Design review of a minibinder against a DUF6393 family protein

The starting design is a helical minibinder of 93 residues, and its target is a DUF6393 family protein from Pseudomonadota, possibly just one domain of it. All structures and binding outcomes described here come from computation, with no measurement behind them.

Target sequence: MSRLLQEVFSSPVPTGFQQVDVSARVRTIVPMGKTRSQVLAALETVSSSKIVIDLPEQLVVRHDKGRPMLDPDARSVVMTFSFNKQHNLTGVRAVYLKSQ

Starting design: GNYDKKQIKKDLGLVDDKEKIADEIKKNAKDKKAVKKLFKKFKKINRIFRKRYGLFPPQELIELLKIKGVGDALANELKDHAKETREFLKKQL

The binder lays its third and fourth helices across the target's strands. There it meets a nonpolar surface formed by the target's Val52, Ile53, Val60, Val78 and Val95, along with the positively charged Lys50, Arg62 and Arg93. The binder's loop before helix 3 and the far end of helix 4 both touch a target loop running from Pro68 to Pro72. Each design below is made from the current lead, initially the starting design, and is compared with it. All changes are to the binder.

1. L61F and I67Y together make predicted binding much weaker. In the current lead, Leu61 in helix 3 rests against the target's Arg62, and Ile67, in the following loop, lies on the target's Val60. With both replaced by aromatics, the model cannot place the binder reliably. The rings may be too bulky for these sites, but the effects of the two changes cannot be separated.

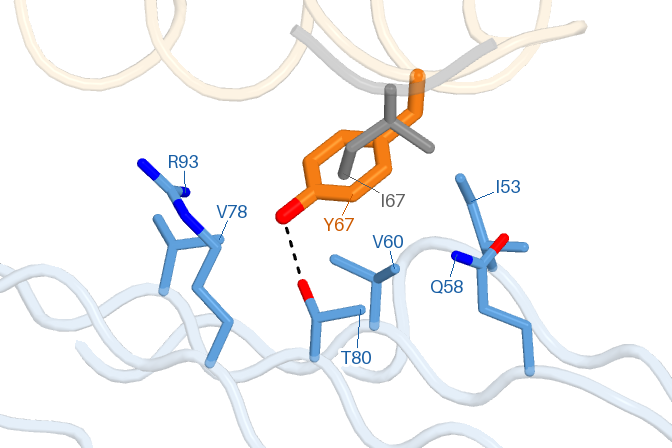
I67Y near the target's Ile53, Val60 and Val78, with the old side chain in gray, the new one in orange and target residues in blue. Here and below, any dashes link polar atoms that lie close in one sampled model; the discussion ignores those that don't recur across predictions.

2. With E63D and F88Y, predicted affinity falls sharply. Glu63 in helix 3 lies across the target's Val78 and Val95 and forms a salt bridge with its Arg93, while Phe88 in helix 4 touches the target's Leu70. No dependable binding arrangement emerges for the variant. Aspartate keeps the charge but is one carbon shorter, so it may not reach the arginine. This design alone cannot clear the added hydroxyl at position 88.

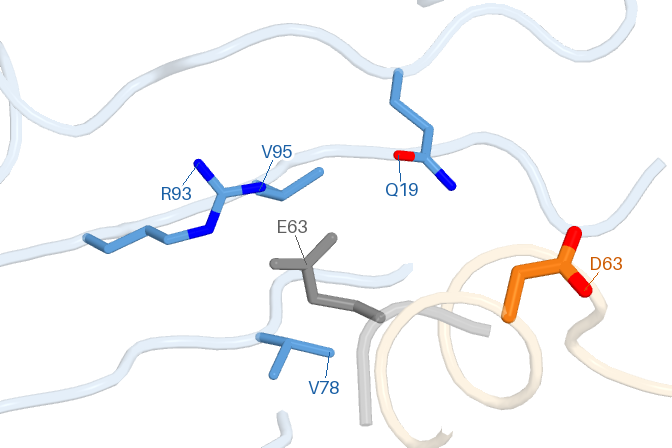
E63D with the target's Gln19, Val78, Arg93 and Val95, the variant overlaid on the earlier design's pose.

3. F56E gives a far poorer predicted binder. Phe56, in the loop before helix 3, makes a backbone hydrogen bond with the target's Met69 and nestles against the target's Met69, Leu70, Asp71, Pro72 and Gln100. With glutamate, the position of the binder becomes uncertain. The likely cost is the loss of a broad nonpolar ring, perhaps compounded by placing a negative charge near the target's Asp71.

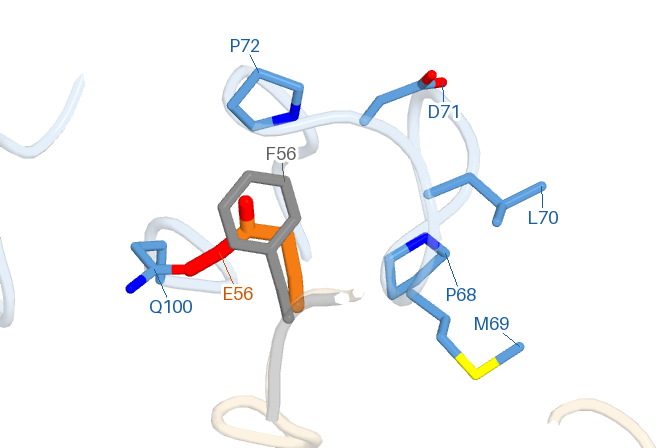
F56E beside the target's loop from Pro68 to Pro72 and its Gln100.

4. E77D leaves the design much less likely to bind, by the model. From helix 4, Glu77 forms salt bridges with the target's Lys50 and Arg62 and leans on its Lys50 and Val52. The aspartate variant yields no trustworthy complex. Since the charge is unchanged, the result suggests that glutamate's length is needed to bring the carboxylate to both partners.

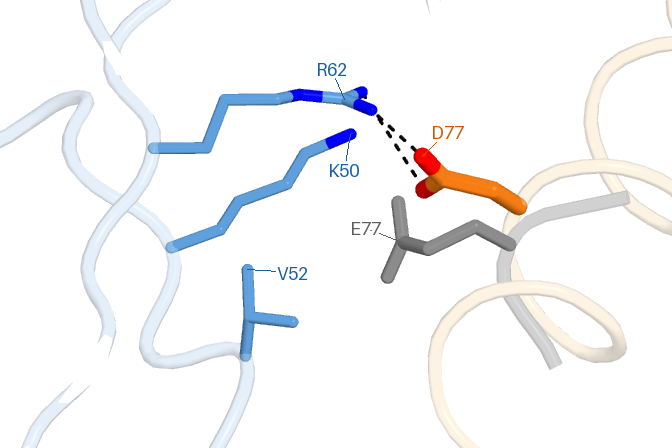
E77D and the target's Lys50, Val52 and Arg62.

5. E77V is predicted to be very harmful. Valine could in principle suit the target's nonpolar Val52, but it cannot pair with the target's Lys50 or Arg62, and it is less favorable in a helix. Again the model finds no convincing placement. Both replacements at position 77 are consistent with a need for reach and negative charge together.

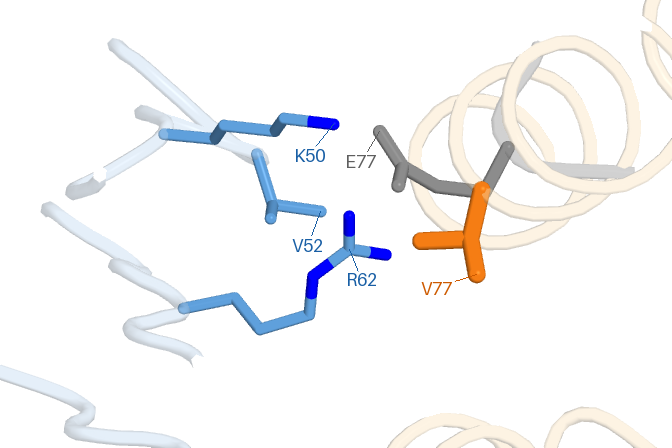
E77V shown against the target's Lys50, Val52 and Arg62.

6. Predicted binding is far weaker with K66W and I67Q. Lys66 in helix 3 hydrogen bonds to the target's Gln19, although it also sits near the like charge of the target's Arg93. Tryptophan removes that repulsion but adds considerable bulk, while glutamine puts a polar group where Ile67 covered the target's Val60. The variant has no reliable docked structure, and either change could be responsible.

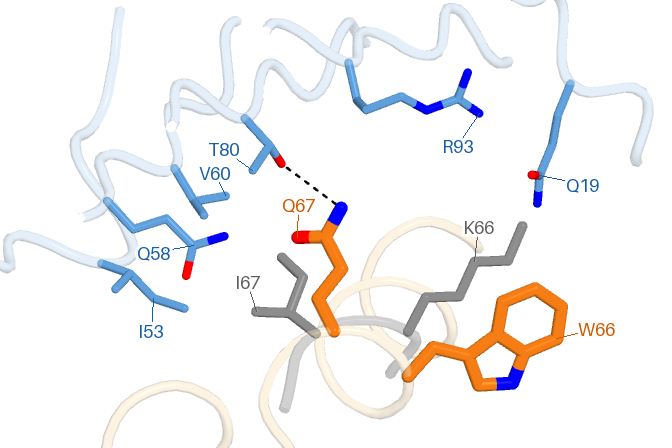
K66W and I67Q among the target's Gln19, Ile53, Val60 and Arg93.

7. F56P with Q59N makes predicted affinity fall steeply. Proline removes the ring that lay against the target's Met69 loop, restricts the binder's backbone and has no amide hydrogen to donate. Gln59 in helix 3 only grazes the target's Ser99, and asparagine shortens it. The model cannot settle on a complex. Position 56 has more contacts to lose, but this pair does not isolate it.

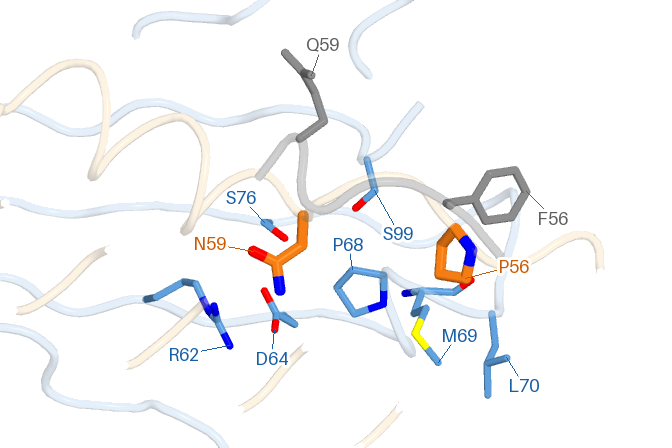
F56P and Q59N near the target's Pro68, Met69, Leu70 and Ser99, with the variant superimposed on the earlier design's pose.

8. E63K is a much poorer predicted binder than the current lead. The change reverses the charge of the helix 3 residue that paired with the target's Arg93, and no credible binding mode remains. Lysine is long enough to cover the target's Val78 and Val95, so an attraction turned into a repulsion is the plausible explanation.

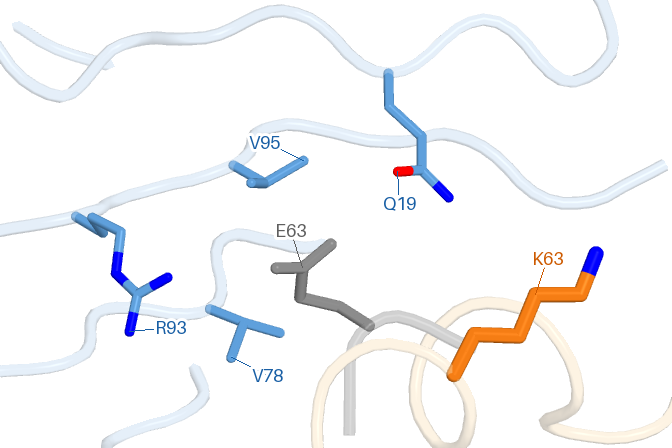
E63K facing the target's Gln19, Val78, Arg93 and Val95.

9. D16E and F56P are together predicted to be harmful. Position 16, in helix 1, makes no lasting contact with the target as either acid. Pro56 gives up the hydrogen bond and packing with the target's Met69 loop and touches only the target's Ser99 and Gln100. The binder's Pro57 gains a contact with the target's Phe17, but Glu60 loses the target's Pro68, and Lys66 loses its hydrogen bond to the target's Gln19. The lost hold on the loop is the likelier cause.

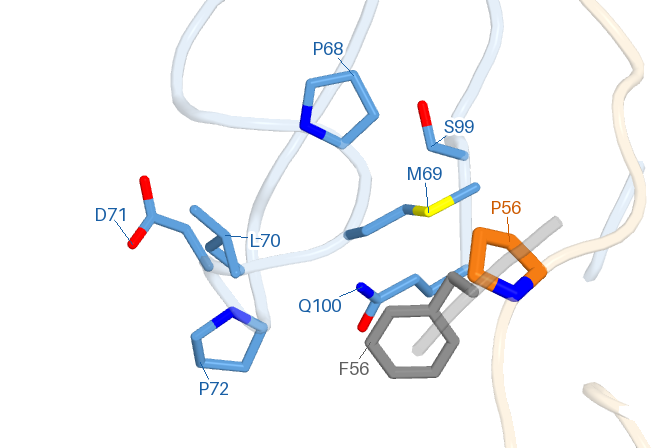
F56P with the target's Met69, Leu70, Pro72, Ser99 and Gln100.

10. K43L with F56P also gives weaker predicted binding. Position 43, in helix 2, stays clear of the target before and after. Pro56 now lies against the target's Phe17 and Ser99, Pro57 also meets that Phe17, and the binder's Gln59 hydrogen bonds to the target's Gln19 and Phe17 backbone. The Glu60 and Lys66 contacts lost in design 9 are lost again. Every design containing Pro56 has fared worse, which suggests that new contacts around the target's Phe17 do not replace those with its Met69 loop.

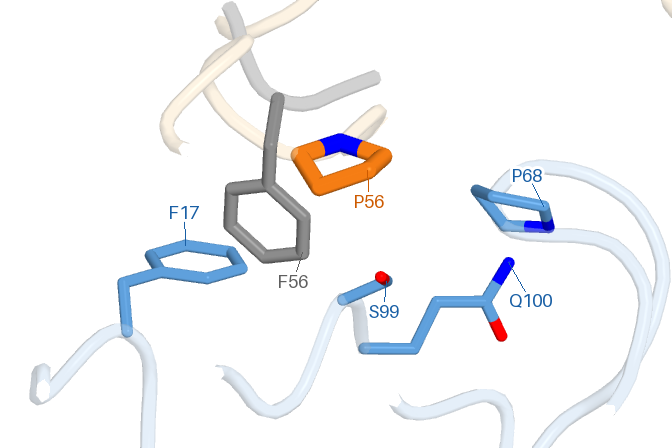
F56P and the target's Phe17, Pro68, Ser99 and Gln100, with the old binder overlaid on the new pose.

11. A73F leaves predicted affinity about the same. Ala73 in helix 4 touches the target's Val52 and Ile53, whereas the larger Phe73 lies on the target's Lys50 and Val52. The binder's Val70 gains contact with the target's Val52 and Ile53, and Leu64 reaches the target's Val78. In exchange, Glu77 stops leaning on the target's Lys50 and Val52, and Asp80 loses its salt bridge to that lysine. Gains and losses appear to cancel, and the change is not kept.

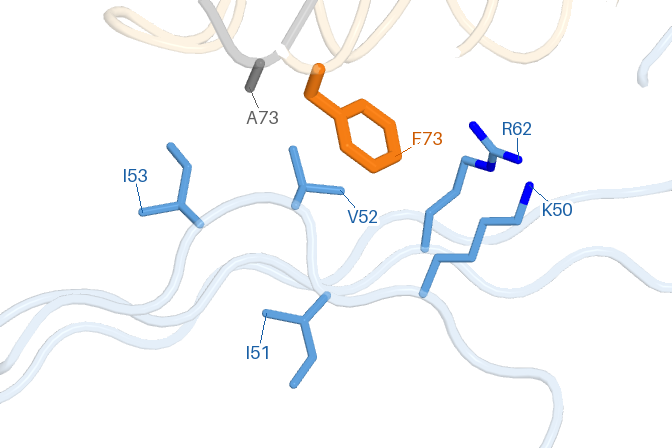
A73F next to the target's Lys50, Val52, Ile53 and Arg62.

12. With E60Y and I62P, predicted affinity rises. Both positions are in helix 3. Glu60 touched the target's Pro68 and Ser76, and Tyr60 keeps these contacts while adding the target's Arg62. An aromatic ring can lie against both proline and arginine, which may suit this spot better than a carboxylate. Ile62 only brushed the target's Gln19, and Pro62 has no persistent contact, though it could reshape the helix. The binder's Gln59 also gains contact with the target's Lys98. Neither change can be credited alone, and both pass into the new current lead.

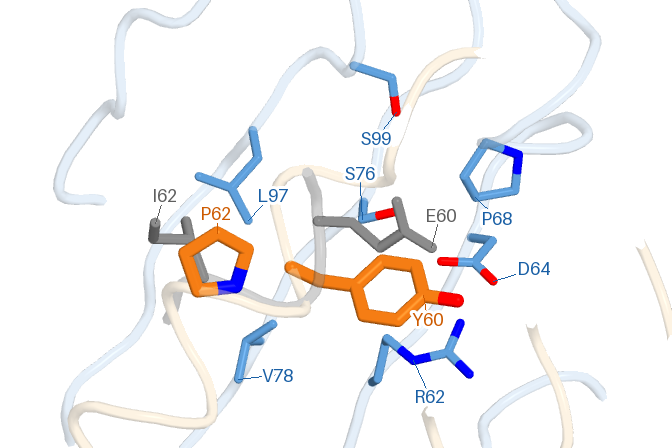
E60Y and I62P with the target's Arg62, Pro68, Ser76 and Val78.

13. I67V and K68R make the design less likely to bind, by the model. Both lie in the loop after helix 3. Val67 retains the contact with the target's Val60 and adds its Ile53, while Arg68, like the lysine before it, hardly reaches the target's Gln58. Farther away, Gln59 loses the target's Lys98 and Tyr60 loses the target's Pro68. The local contacts do not explain the decline, though a small reseating of helix 3 might.

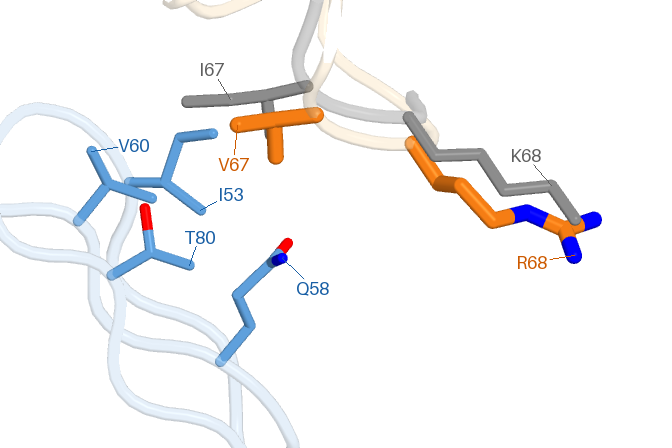
I67V and K68R near the target's Ile53, Gln58, Val60 and Thr80.

14. Q59M with L64W is predicted to be strongly harmful. In the current lead, Gln59 hydrogen bonds to the backbone of the target's Gly16 and Lys98 and rests against its Phe17, Lys98 and Ser99. Methionine lacks the side-chain amide and keeps none of these contacts. Trp64, also in helix 3, still touches the target's Val52 as leucine did. However, Tyr60, Glu63 and Glu77 lose their packing with the target's Pro68, Val78 and Lys50, respectively. Lost hydrogen bonds and crowding by tryptophan could both contribute.

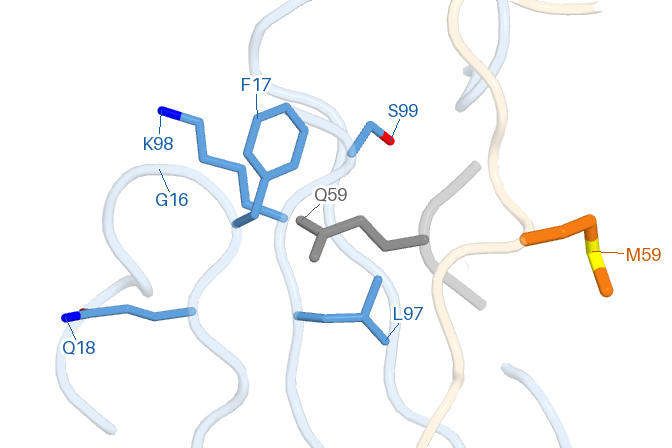
Q59M beside the target's Gly16, Phe17, Lys98 and Ser99.

15. F88Y on its own is predicted to be harmless, with no clear gain. Tyr88 in helix 4 keeps the contact with the target's Leu70 and adds one with its Met69, so the site seems to have room for a hydroxyl. This points to E63D as the main problem in design 2, although the current lead has changed since then. Phe88 is retained.

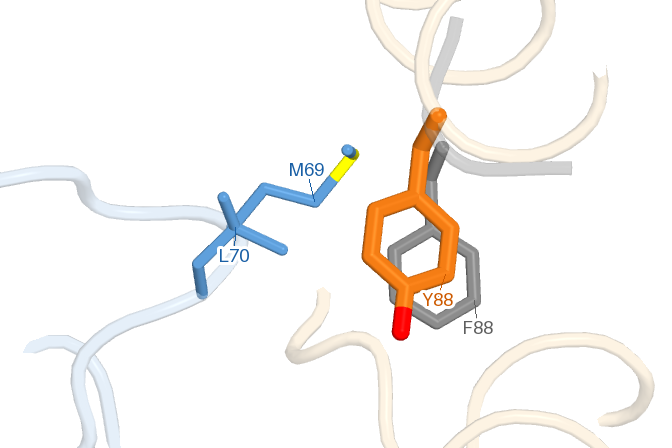
F88Y against the target's Met69 and Leu70.

16. Predicted binding is weaker with L64R. Leu64 in helix 3 covered the target's Val52, but Arg64 instead hydrogen bonds to the backbone of the target's Phe17, and the binder shifts. Its Leu65 now meets the target's Val78, and Glu84 pairs with the target's Lys50. Meanwhile Tyr60 leaves the target's Arg62 and Pro68, and Gln59 leaves the target's Lys98. A long, charged side chain probably fits poorly on this nonpolar patch, and the new arrangement does not compensate.

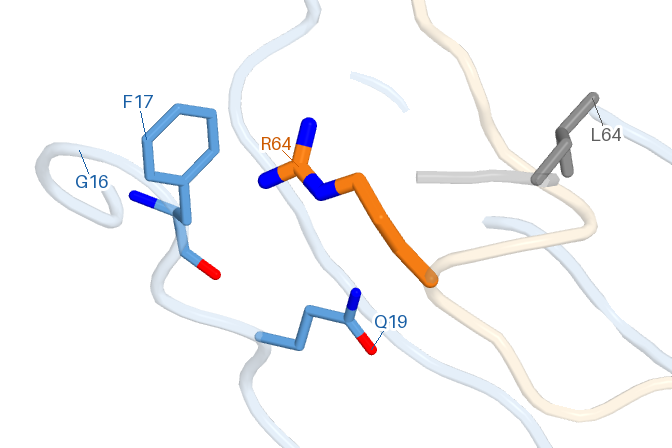
L64R with the target's Gly16, Phe17 and Gln19, the old binder superimposed on the new pose.

17. P57F gives a better predicted binder. Position 57 is in the loop beside Phe56, and neither proline nor phenylalanine holds a contact with the target, so the contacts do not account for the gain. Replacing proline may free the loop's backbone, or the ring may help the binder's own packing. The change is carried forward in the current lead.

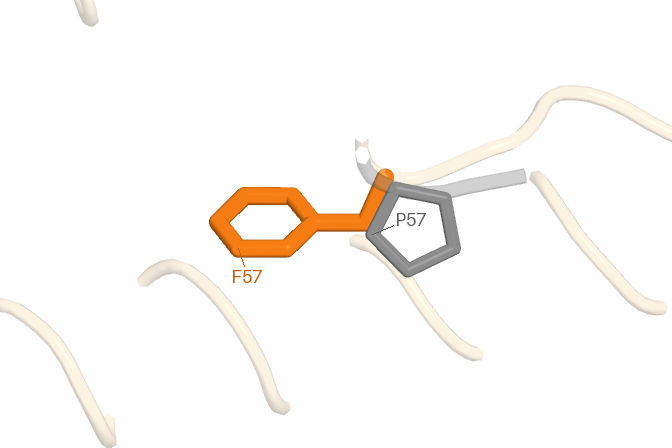
P57F, with no target residue near enough to be drawn.

18. F56V makes predicted affinity fall a long way. Val56 keeps the backbone hydrogen bond and side-chain contact with the target's Met69 and touches its Ser99 and Gln100, but it no longer reaches the target's Leu70, Asp71 or Pro72. Phe57 gains a backbone hydrogen bond with the target's Gln100, while Glu63 loses a hydrogen bond to the target's Gln19. Alongside the glutamate and proline results, this suggests that the large ring matters and that the backbone bond alone is insufficient.

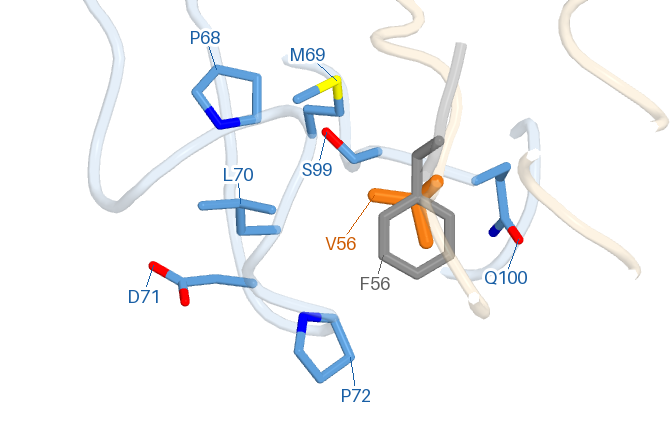
F56V with the target's loop from Pro68 to Pro72, Ser99 and Gln100.

The best design overall is design 17, which carries P57F, E60Y and I62P. Its predicted binding is much stronger than that of the starting design, and its interface is modelled with confidence.

Final design: GNYDKKQIKKDLGLVDDKEKIADEIKKNAKDKKAVKKLFKKFKKINRIFRKRYGLFFPQYLPELLKIKGVGDALANELKDHAKETREFLKKQL

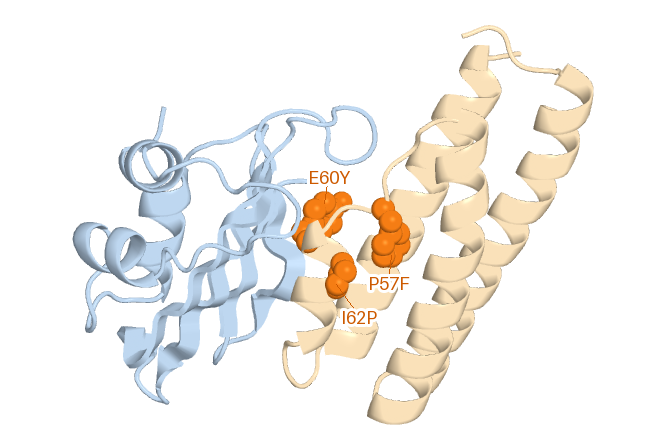
The whole final complex, with the target in pale blue, the binder in pale orange and side chains that differ from the start as orange spheres.

Against this target, the predictions favor a large aromatic at binder position 56 to hold the target's Met69 loop, and full-length glutamates at 63 and 77, the first facing the target's Arg93 and the second its Lys50 and Arg62. They favor leucine at 64 over the target's Val52. Isoleucine at 67 on the target's Val60 and glutamine at 59 near its Lys98 also look worth keeping, though both were changed only in pairs. Tyr60 with Pro62 is predicted to help, as is Phe57, which appears to act indirectly. Position 73 tolerates phenylalanine and position 88 tyrosine, without predicted benefit.

The predictions disfavor a small or charged residue at 56, shortening either key glutamate or removing its negative charge, and arginine at 64. Added bulk at 61, 64, 66 or 67 calls for caution, since every paired change that included it gave much weaker predicted binding.